# Designing a minibinder against a nucleotidyl transferase domain

The target is a polymerase nucleotidyl transferase domain-containing protein from Bacteroidota.

Target sequence: MRNLIIFDLDKTCLMTNDNSNTFSIIREIVSRILPNSKILLFGSRARKDYSDDSDYDFLIITRETIDIRKKRTLKSVLRKELAQLKIPADILIQSEEEIISKKEITGHILRHVLREGVAL

Starting binder: QDFGYYYGERELRRIRREIARRRDRSSDPEFRELLSRAMRLIDEILRRGGRDNRRARRRFFYLKRDIYDWLEQLQ

Predicted starting complex, target first:
């Protein structure tokens, strides 16, 4: 016990200045509106090939499939709240089931997102 | 590339016609509005050239995903 103080720096090393504050804001907003979801950043910001004016691209992965009308409302609410905080974003919302059924379709954007996406 | 497929002018005109035909056959007002928004974005893309239409192409690409989601959930 006393000789096994293990410091896991990988788990406690936070806040290198690499948009960490922005990602914290995004996580907080998404978890409030869509609890128990996962967030993948994709697009130019995930590739690190962006300008300061580049939009953020997010895939929000939900456990249950959401009715399309509710998806449209949720995306609108999320985009508006993020825009008020100077985070211009476009959002995809897909359930785990939808991702499984769509990722095998050749040329579907989800294949691209899942390959390059960065978990937040 | 910009999130998948780049659509040339001829293909955008073809897609626009297909969207218009589907809108004419659809009775759901919310889906009809979604299709109308897509047609307006295509018109903006065709009106603007070069890099001026990049944001419109991006918005159209996301809106097209919504249209596909709609079709899959209502089949």
């Amino acid at each position: 016990m006393r000789n096994l103080i293990i410091f896991d720096l990988d788990k406690t090393c936070l806040m290198t200045n690499d948009n960490s504050n922005t990602f914290s804001i995004i996580r907080e907003i998404v978890s409030r509106i869509l609890p128990n979801s996962k967030i993948l950043l994709f697009g130019s910001r995930a590739r690190k090939d962006y300008s300061d004016d580049s939009d953020y691209d997010f895939l929000i992965i939900t456990r249950e499939t959401i009715d399309i009308r509710k998806k449209r409302t949720l995306k609108s609410v999320l985009r508006k709240e993020l825009a008020q905080l100077k985070i211009p974003a476009d959002i995809l919302i897909q359930s785990e089931e939808e991702i499984i059924s769509k990722k095998e379709i050749t040329g579907h954007i989800l294949r691209h997102v899942l390959r390059e996406g960065v978990a937040l | 590339q910009d999130f998948g497929y780049y659509y040339g002018e001829r293909e955008l005109r073809r897609i626009r016609r297909e969207i218009a035909r589907r809108r004419d056959r659809s009775s759901d007002p919310e889906f009809r509005e979604l299709l109308s928004r897509a047609m307006r974005l295509i018109d903006e893309i065709l009106r603007r050239g070069g890099r001026d239409n990049r944001r419109a192409r991006r918005r159209f690409f996301y809106l097209k995903r919504d249209i596909y989601d709609w079709l899959e959930q209502l089949q």

All structures and binding changes described here are computational predictions, not laboratory measurements.

## Charged and polar contacts of helix 3

Round 1 tests D28N+R58L+R65M+D66N. In the binder, loop residue D28 forms a salt bridge with target R69. On helix 3, R58 pairs with target D55, D57 and D90, R65 rests against target L92, and D66 pairs with target K75. The variant is predicted to bind far more loosely than the starting design, which remains the running best. No reliable pose emerges. Losing salt bridges at several sites is a plausible cause, although the mutations cannot be judged separately.

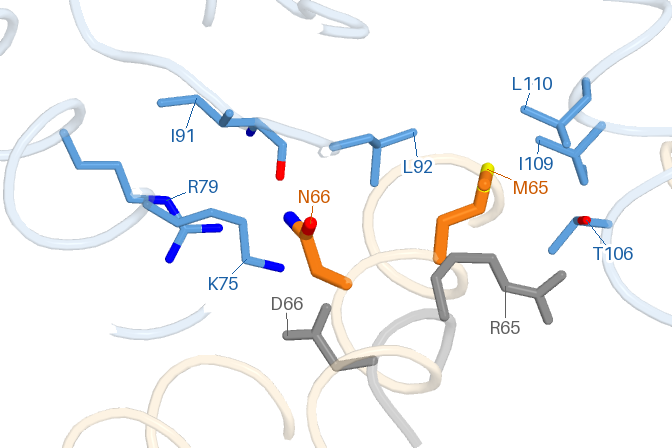
R65M and D66N near target K75 and L92, with old side chains gray, new ones orange and target residues blue. These views use one predicted model apiece and draw its polar contacts as dashes; a bond that most other predictions lack is treated as absent in the text.

Round 2 tests D28T+R55Q+R58Y+E72T. Besides D28 and R58, it alters two more binder residues on helix 3: R55, which pairs with target D55, and E72, which has no steady partner. These mutations are expected to lower affinity sharply. The binder's placement becomes uncertain, perhaps because neutral side chains cannot complement the target's aspartate cluster as arginines do.

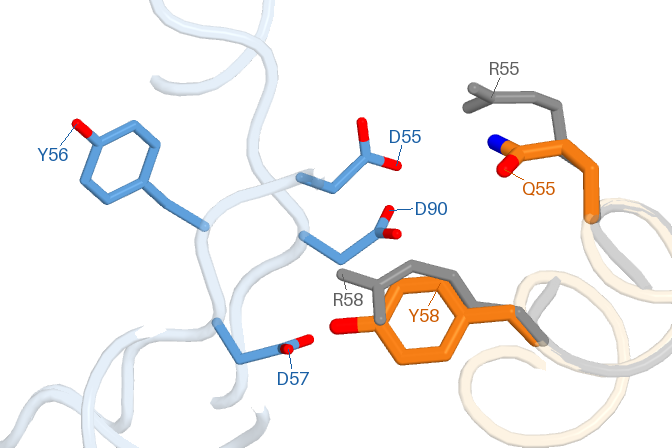
R58Y and R55Q, overlaid on the earlier pose, with target D55, D57 and D90.

Round 3 makes R55H+D66E+D69Y on helix 3. The original residues form salt bridges with target D55, K75 and K71, respectively, and binder D69 also hydrogen-bonds to target Q94. When the variant is modeled, the complex is strongly destabilized and has no dependable geometry. Two charge pairs are probably lost, while D66E keeps its charge but lengthens its reach.

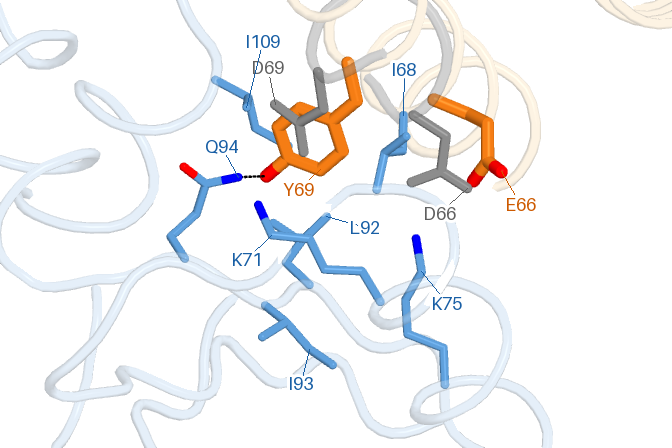
D69Y and D66E with target K71, K75 and Q94.

Round 4 tests Q73L alone. Near the end of helix 3, binder Q73 lies against target D67 and I68 and hydrogen-bonds to target E98 and the backbone of target I66 and I68. Under Q73L, predicted binding is worse. The pose is unresolved, but leucine's side chain cannot form hydrogen bonds, which suggests that polar contacts matter here.

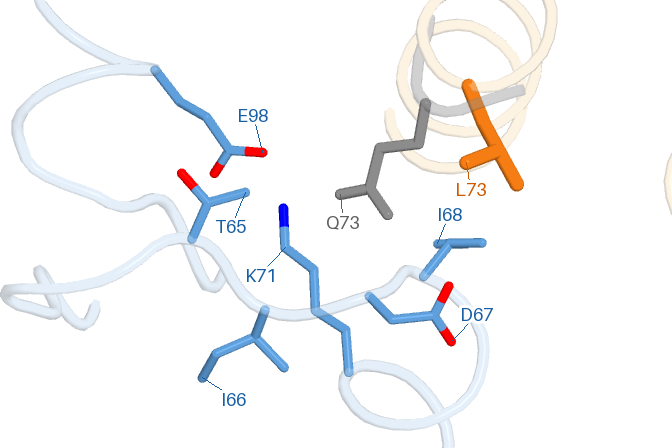
Q73L with target I66, D67, I68 and E98.

Round 5 combines R37Q+D69W+W70D+Q73I. Binder R37, on helix 2, sits near the like charge of target R72, binder W70 lies against target I68 and R69, and D69 and Q73 make the polar contacts just described. Modeled binding after these mutations is much weaker, with no trustworthy pose. Any relief of repulsion is probably outweighed by the loss of polar and aromatic contacts along helix 3.

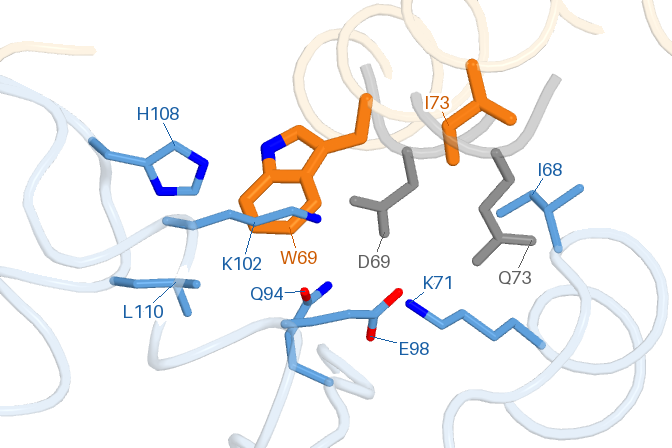
D69W and Q73I, overlaid on the earlier pose, with target I68, K71, Q94 and E98.

## Helix 2 and the aromatic contacts

Round 6 tests E30K on helix 2, where binder E30 forms salt bridges with target R69 and R72. In this variant, predicted recognition of the target is far poorer than in the running best. Its contacts cannot be assigned, but placing a positive charge beside two arginines likely turns attraction into repulsion.

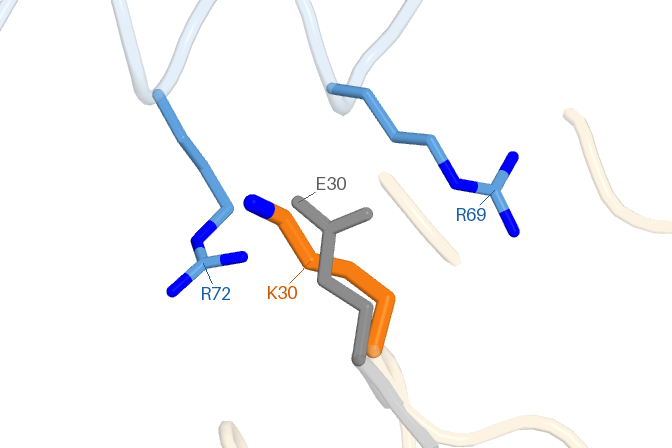
E30K, overlaid on the earlier pose, with target R69 and R72.

Round 7 makes F3P+Y5N+R37E+Y62H. In the binder's N-terminal loop, F3 contacts target F42, G43 and D57, and Y5 grazes target H108. Binder R37 neighbors target R72, while Y62, on helix 3, nestles against target F42, D90, I91 and L92 and hydrogen-bonds to target D57. This binder is predicted to hold the target far more loosely, without settling into a clear position. R37E should suit the nearby arginine, so lost aromatic packing is the likelier explanation.

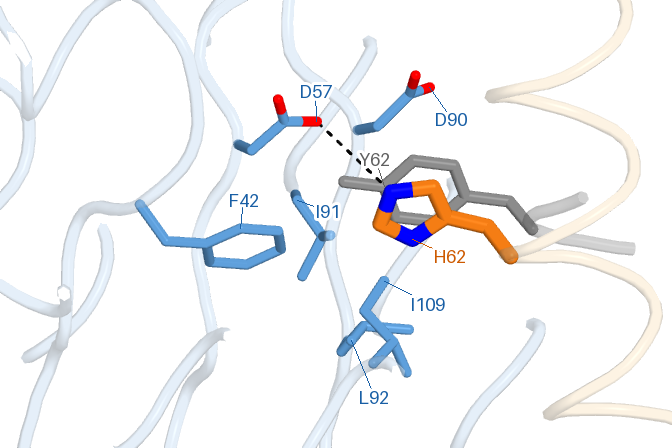
Y62H with target F42, D57, D90, I91 and L92.

Round 8 tests L34V on helix 2, where binder L34 only brushes target R72. The mutation is expected to raise affinity, and the variant becomes the running best. V34 makes equally little contact, but binder D66 and W70 now press against target R72, while Y62 loses its packing against target F42. The smaller side chain may act indirectly, letting helix 3 settle differently against the target.

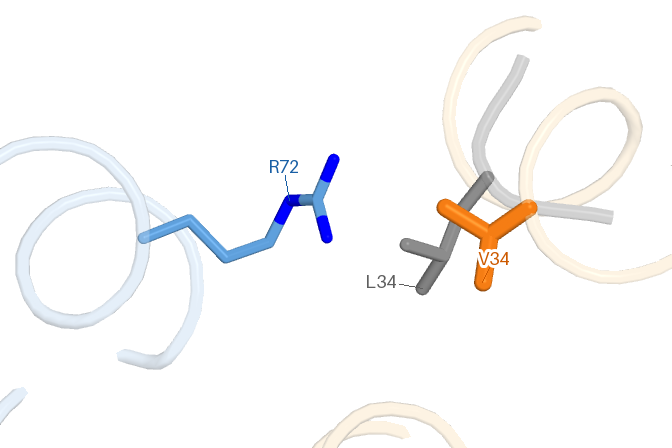
L34V with target R72.

## The packing face of helix 3

Round 9 adds Y6I+G8S+Y68I+Q73E. Binder loop residues Y6 and G8 and helix 3 residue Y68 lack steady contacts, while Q73 still touches target D67 and I68 and bonds to the target backbone. Under these mutations, computed binding is better, and all four join L34V in the running best.

Binder I68 now grazes target I105 and T106, and binder R65 gains contact with target Q94; I6 and S8 have no steady partners. E73 keeps the hydrogen bond to the backbone of target I68 but loses the one to I66, and it brings a like charge near target D67. These mixed changes do not clearly explain the gain.

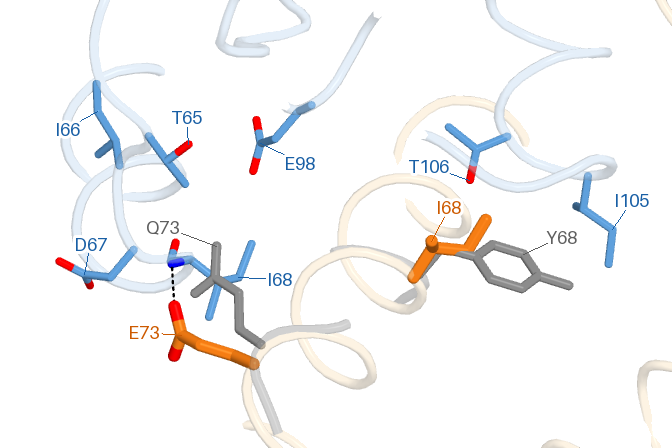
Q73E and Y68I with target D67, I68, I105 and T106.

Round 10 tests W70F, replacing the binder tryptophan that lies against target I68 and R72. Predicted binding after W70F is weaker, so tryptophan stays. Phenylalanine touches the same residues, and the contacts alone do not explain the loss, though its smaller ring may cover them less fully.

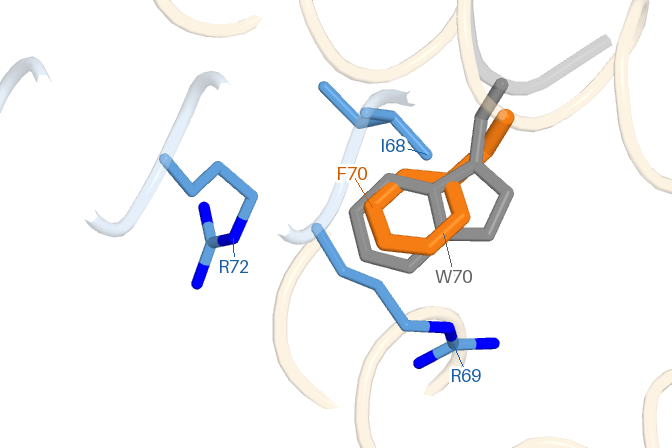
W70F with target I68, R69 and R72.

Round 11 makes E30Y+F61L+D66E. Binder E30 pairs with target R69 and R72. On helix 3, F61 fits against target F42, L92 and I109, and D66 touches target I68 while pairing with target R72 and K75. In this variant, modeled recognition is far poorer than in the running best, and no clear pose appears. A lost charge, a lost ring and a longer acid could each contribute. D66E has now appeared in two unfavorable combinations, but never alone.

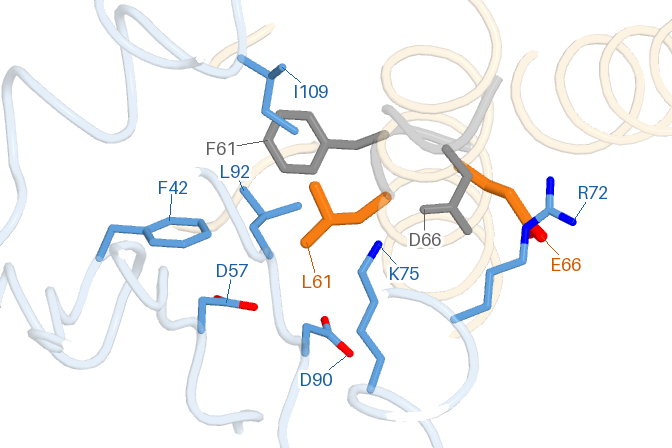
D66E and F61L with target F42, R72, K75, L92 and I109.

Round 12 tests V34L+Y62F+E73Q, restoring two starting residues and removing a hydroxyl group. Binder V34 brushes target R72, Y62 hydrogen-bonds to target D57 amid its packing contacts, and E73 bonds to the backbone of target I68. The variant is predicted to bind far more loosely, and its placement is uncertain. Losing the tyrosine's hydrogen bond may matter, but so may undoing the favorable L34V or reverting position 73.

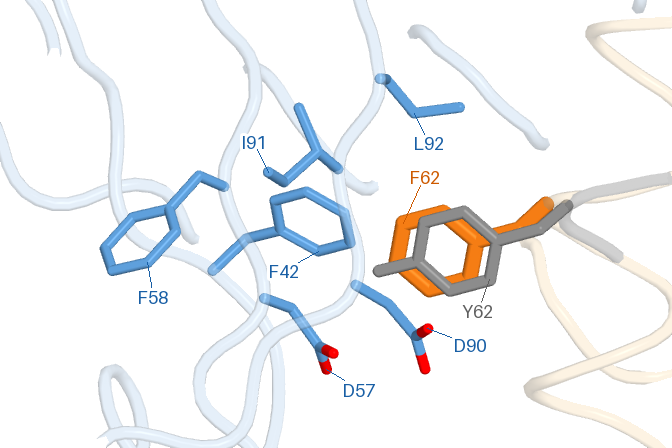
Y62F with target F42, D57, D90 and L92.

## The N-terminal loop and the surface around target F42

Round 13 introduces F3V+G4F+E18Q. In the binder loop, F3 lies against target D57 and G4 skims target H112; E18, on helix 1, has no steady contact. These mutations are expected to raise affinity, and all three enter the running best. V3 now meets target F42 and H112, while F4 takes over the contact with target D57. Moving the ring along by one position may improve the loop's fit, although no single mutation can be credited.

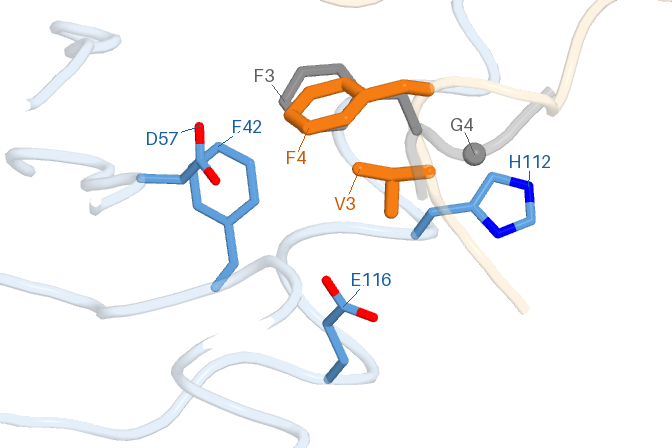
F3V and G4F with target F42, D57 and H112.

Round 14 tests F4M+E30M+Y62Q. Binder F4 contacts target D57, and E30 pairs with target R69 and R72. Binder Y62 sits against target F42, D90, I91 and L92, hydrogen-bonding to target D57 and the D90 backbone. When the variant is modeled, the complex is greatly destabilized. No reliable contacts can be read from it, but removing two rings and a charge probably weakens several anchors at once.

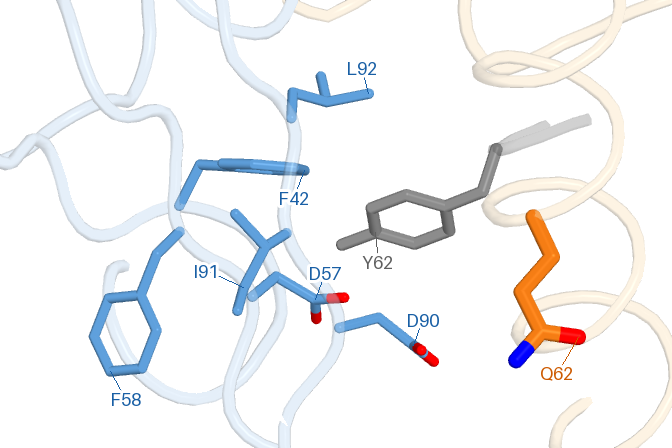
Y62Q, overlaid on the earlier pose, with target F42, D57, D90 and L92.

Round 15 isolates F61M, at the binder position facing target F42, L92 and I109. Under F61M, predicted binding is much worse, with no well-defined pose. Methionine is also hydrophobic, so this patch seems to favor a flat, rigid ring. The earlier combination containing F61L is consistent with that reading.

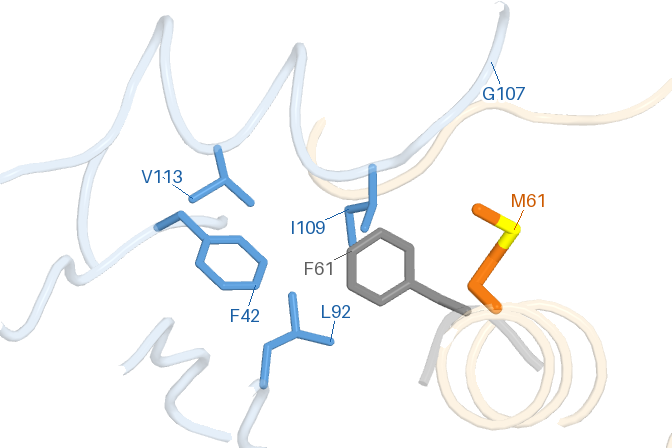
F61M with target F42, L92 and I109.

Round 16 makes F4L+Y7F+R58K+E73A. Binder loop residues F4 and Y7 touch target D57 and I109, respectively. Binder R58 pairs with target D55, D57 and D90 and bonds to the backbone of target Y56, while E73 bonds to that of target I68. Computed binding after these mutations is much weaker, and the running best stands.

K58 retains target D57 and D90 but loses D55 and Y56. Binder F7 and A73 have no steady contacts, and L4 shifts to target F42 and H112 as binder V3 and F61 lose their packing on F42. Lysine probably cannot reproduce arginine's broad bonding network, though the rearranged loop and the loss of E73 may also contribute.

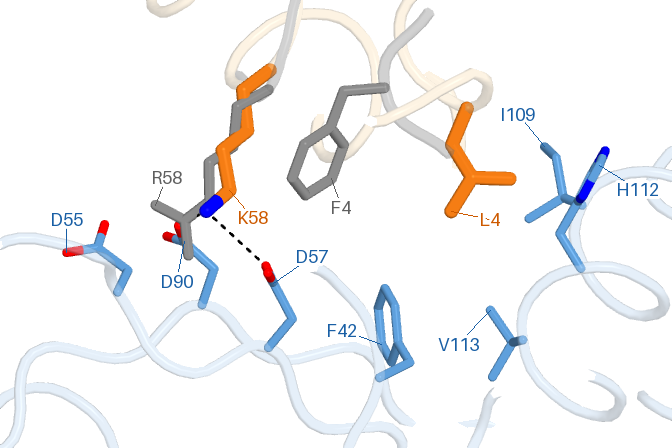
R58K and F4L with target F42, D55, D57, D90 and H112.

## The interface as a whole

The best design comes from round 13. It carries F3V+G4F+Y6I+G8S+E18Q+L34V+Y68I+Q73E and is predicted to bind far better than the starting design, with a confidently modeled interface.

Final binder: QDVFYIYSERELRRIRRQIARRRDRSSDPEFREVLSRAMRLIDEILRRGGRDNRRARRRFFYLKRDIIDWLEELQ

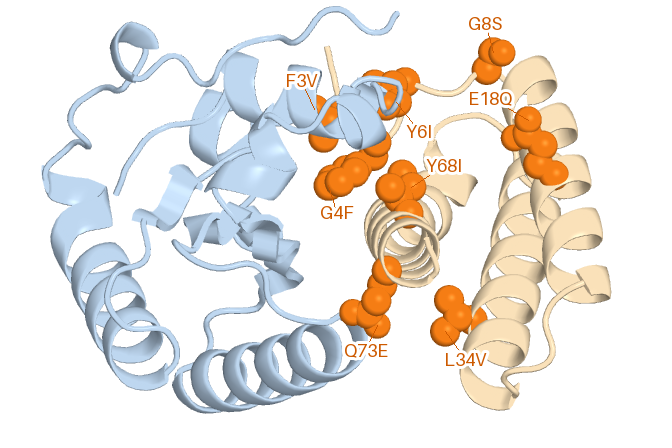
The final complex, with the target pale blue, the binder pale orange and side chains that differ from the start as orange spheres.

The predictions favor a binder whose helix 3 combines aromatic packing with complementary charges. Binder F61 covers target F42, L92 and I109, Y62 packs alongside it and hydrogen-bonds to target D57, and W70 lies on target I68 and R72. Arginine at binder position 58 suits the target's aspartate cluster, while acids at 28, 30, 66 and 69 meet the basic patch of target R69, K71, R72 and K75.

Around this core, the predictions favor valine at binder position 34, a hydrogen-bonding side chain at 73, and a loop that packs through V3, F4, I6 and Y7. Single mutations support the preferences at 30, 34, 61, 70 and 73; the rest are inferred from contacts and combined mutations. The changes to avoid are reversing or removing paired charges, making position 73 nonpolar, and shrinking or removing the aromatic rings at 61, 62 and 70, even when the substitution looks conservative.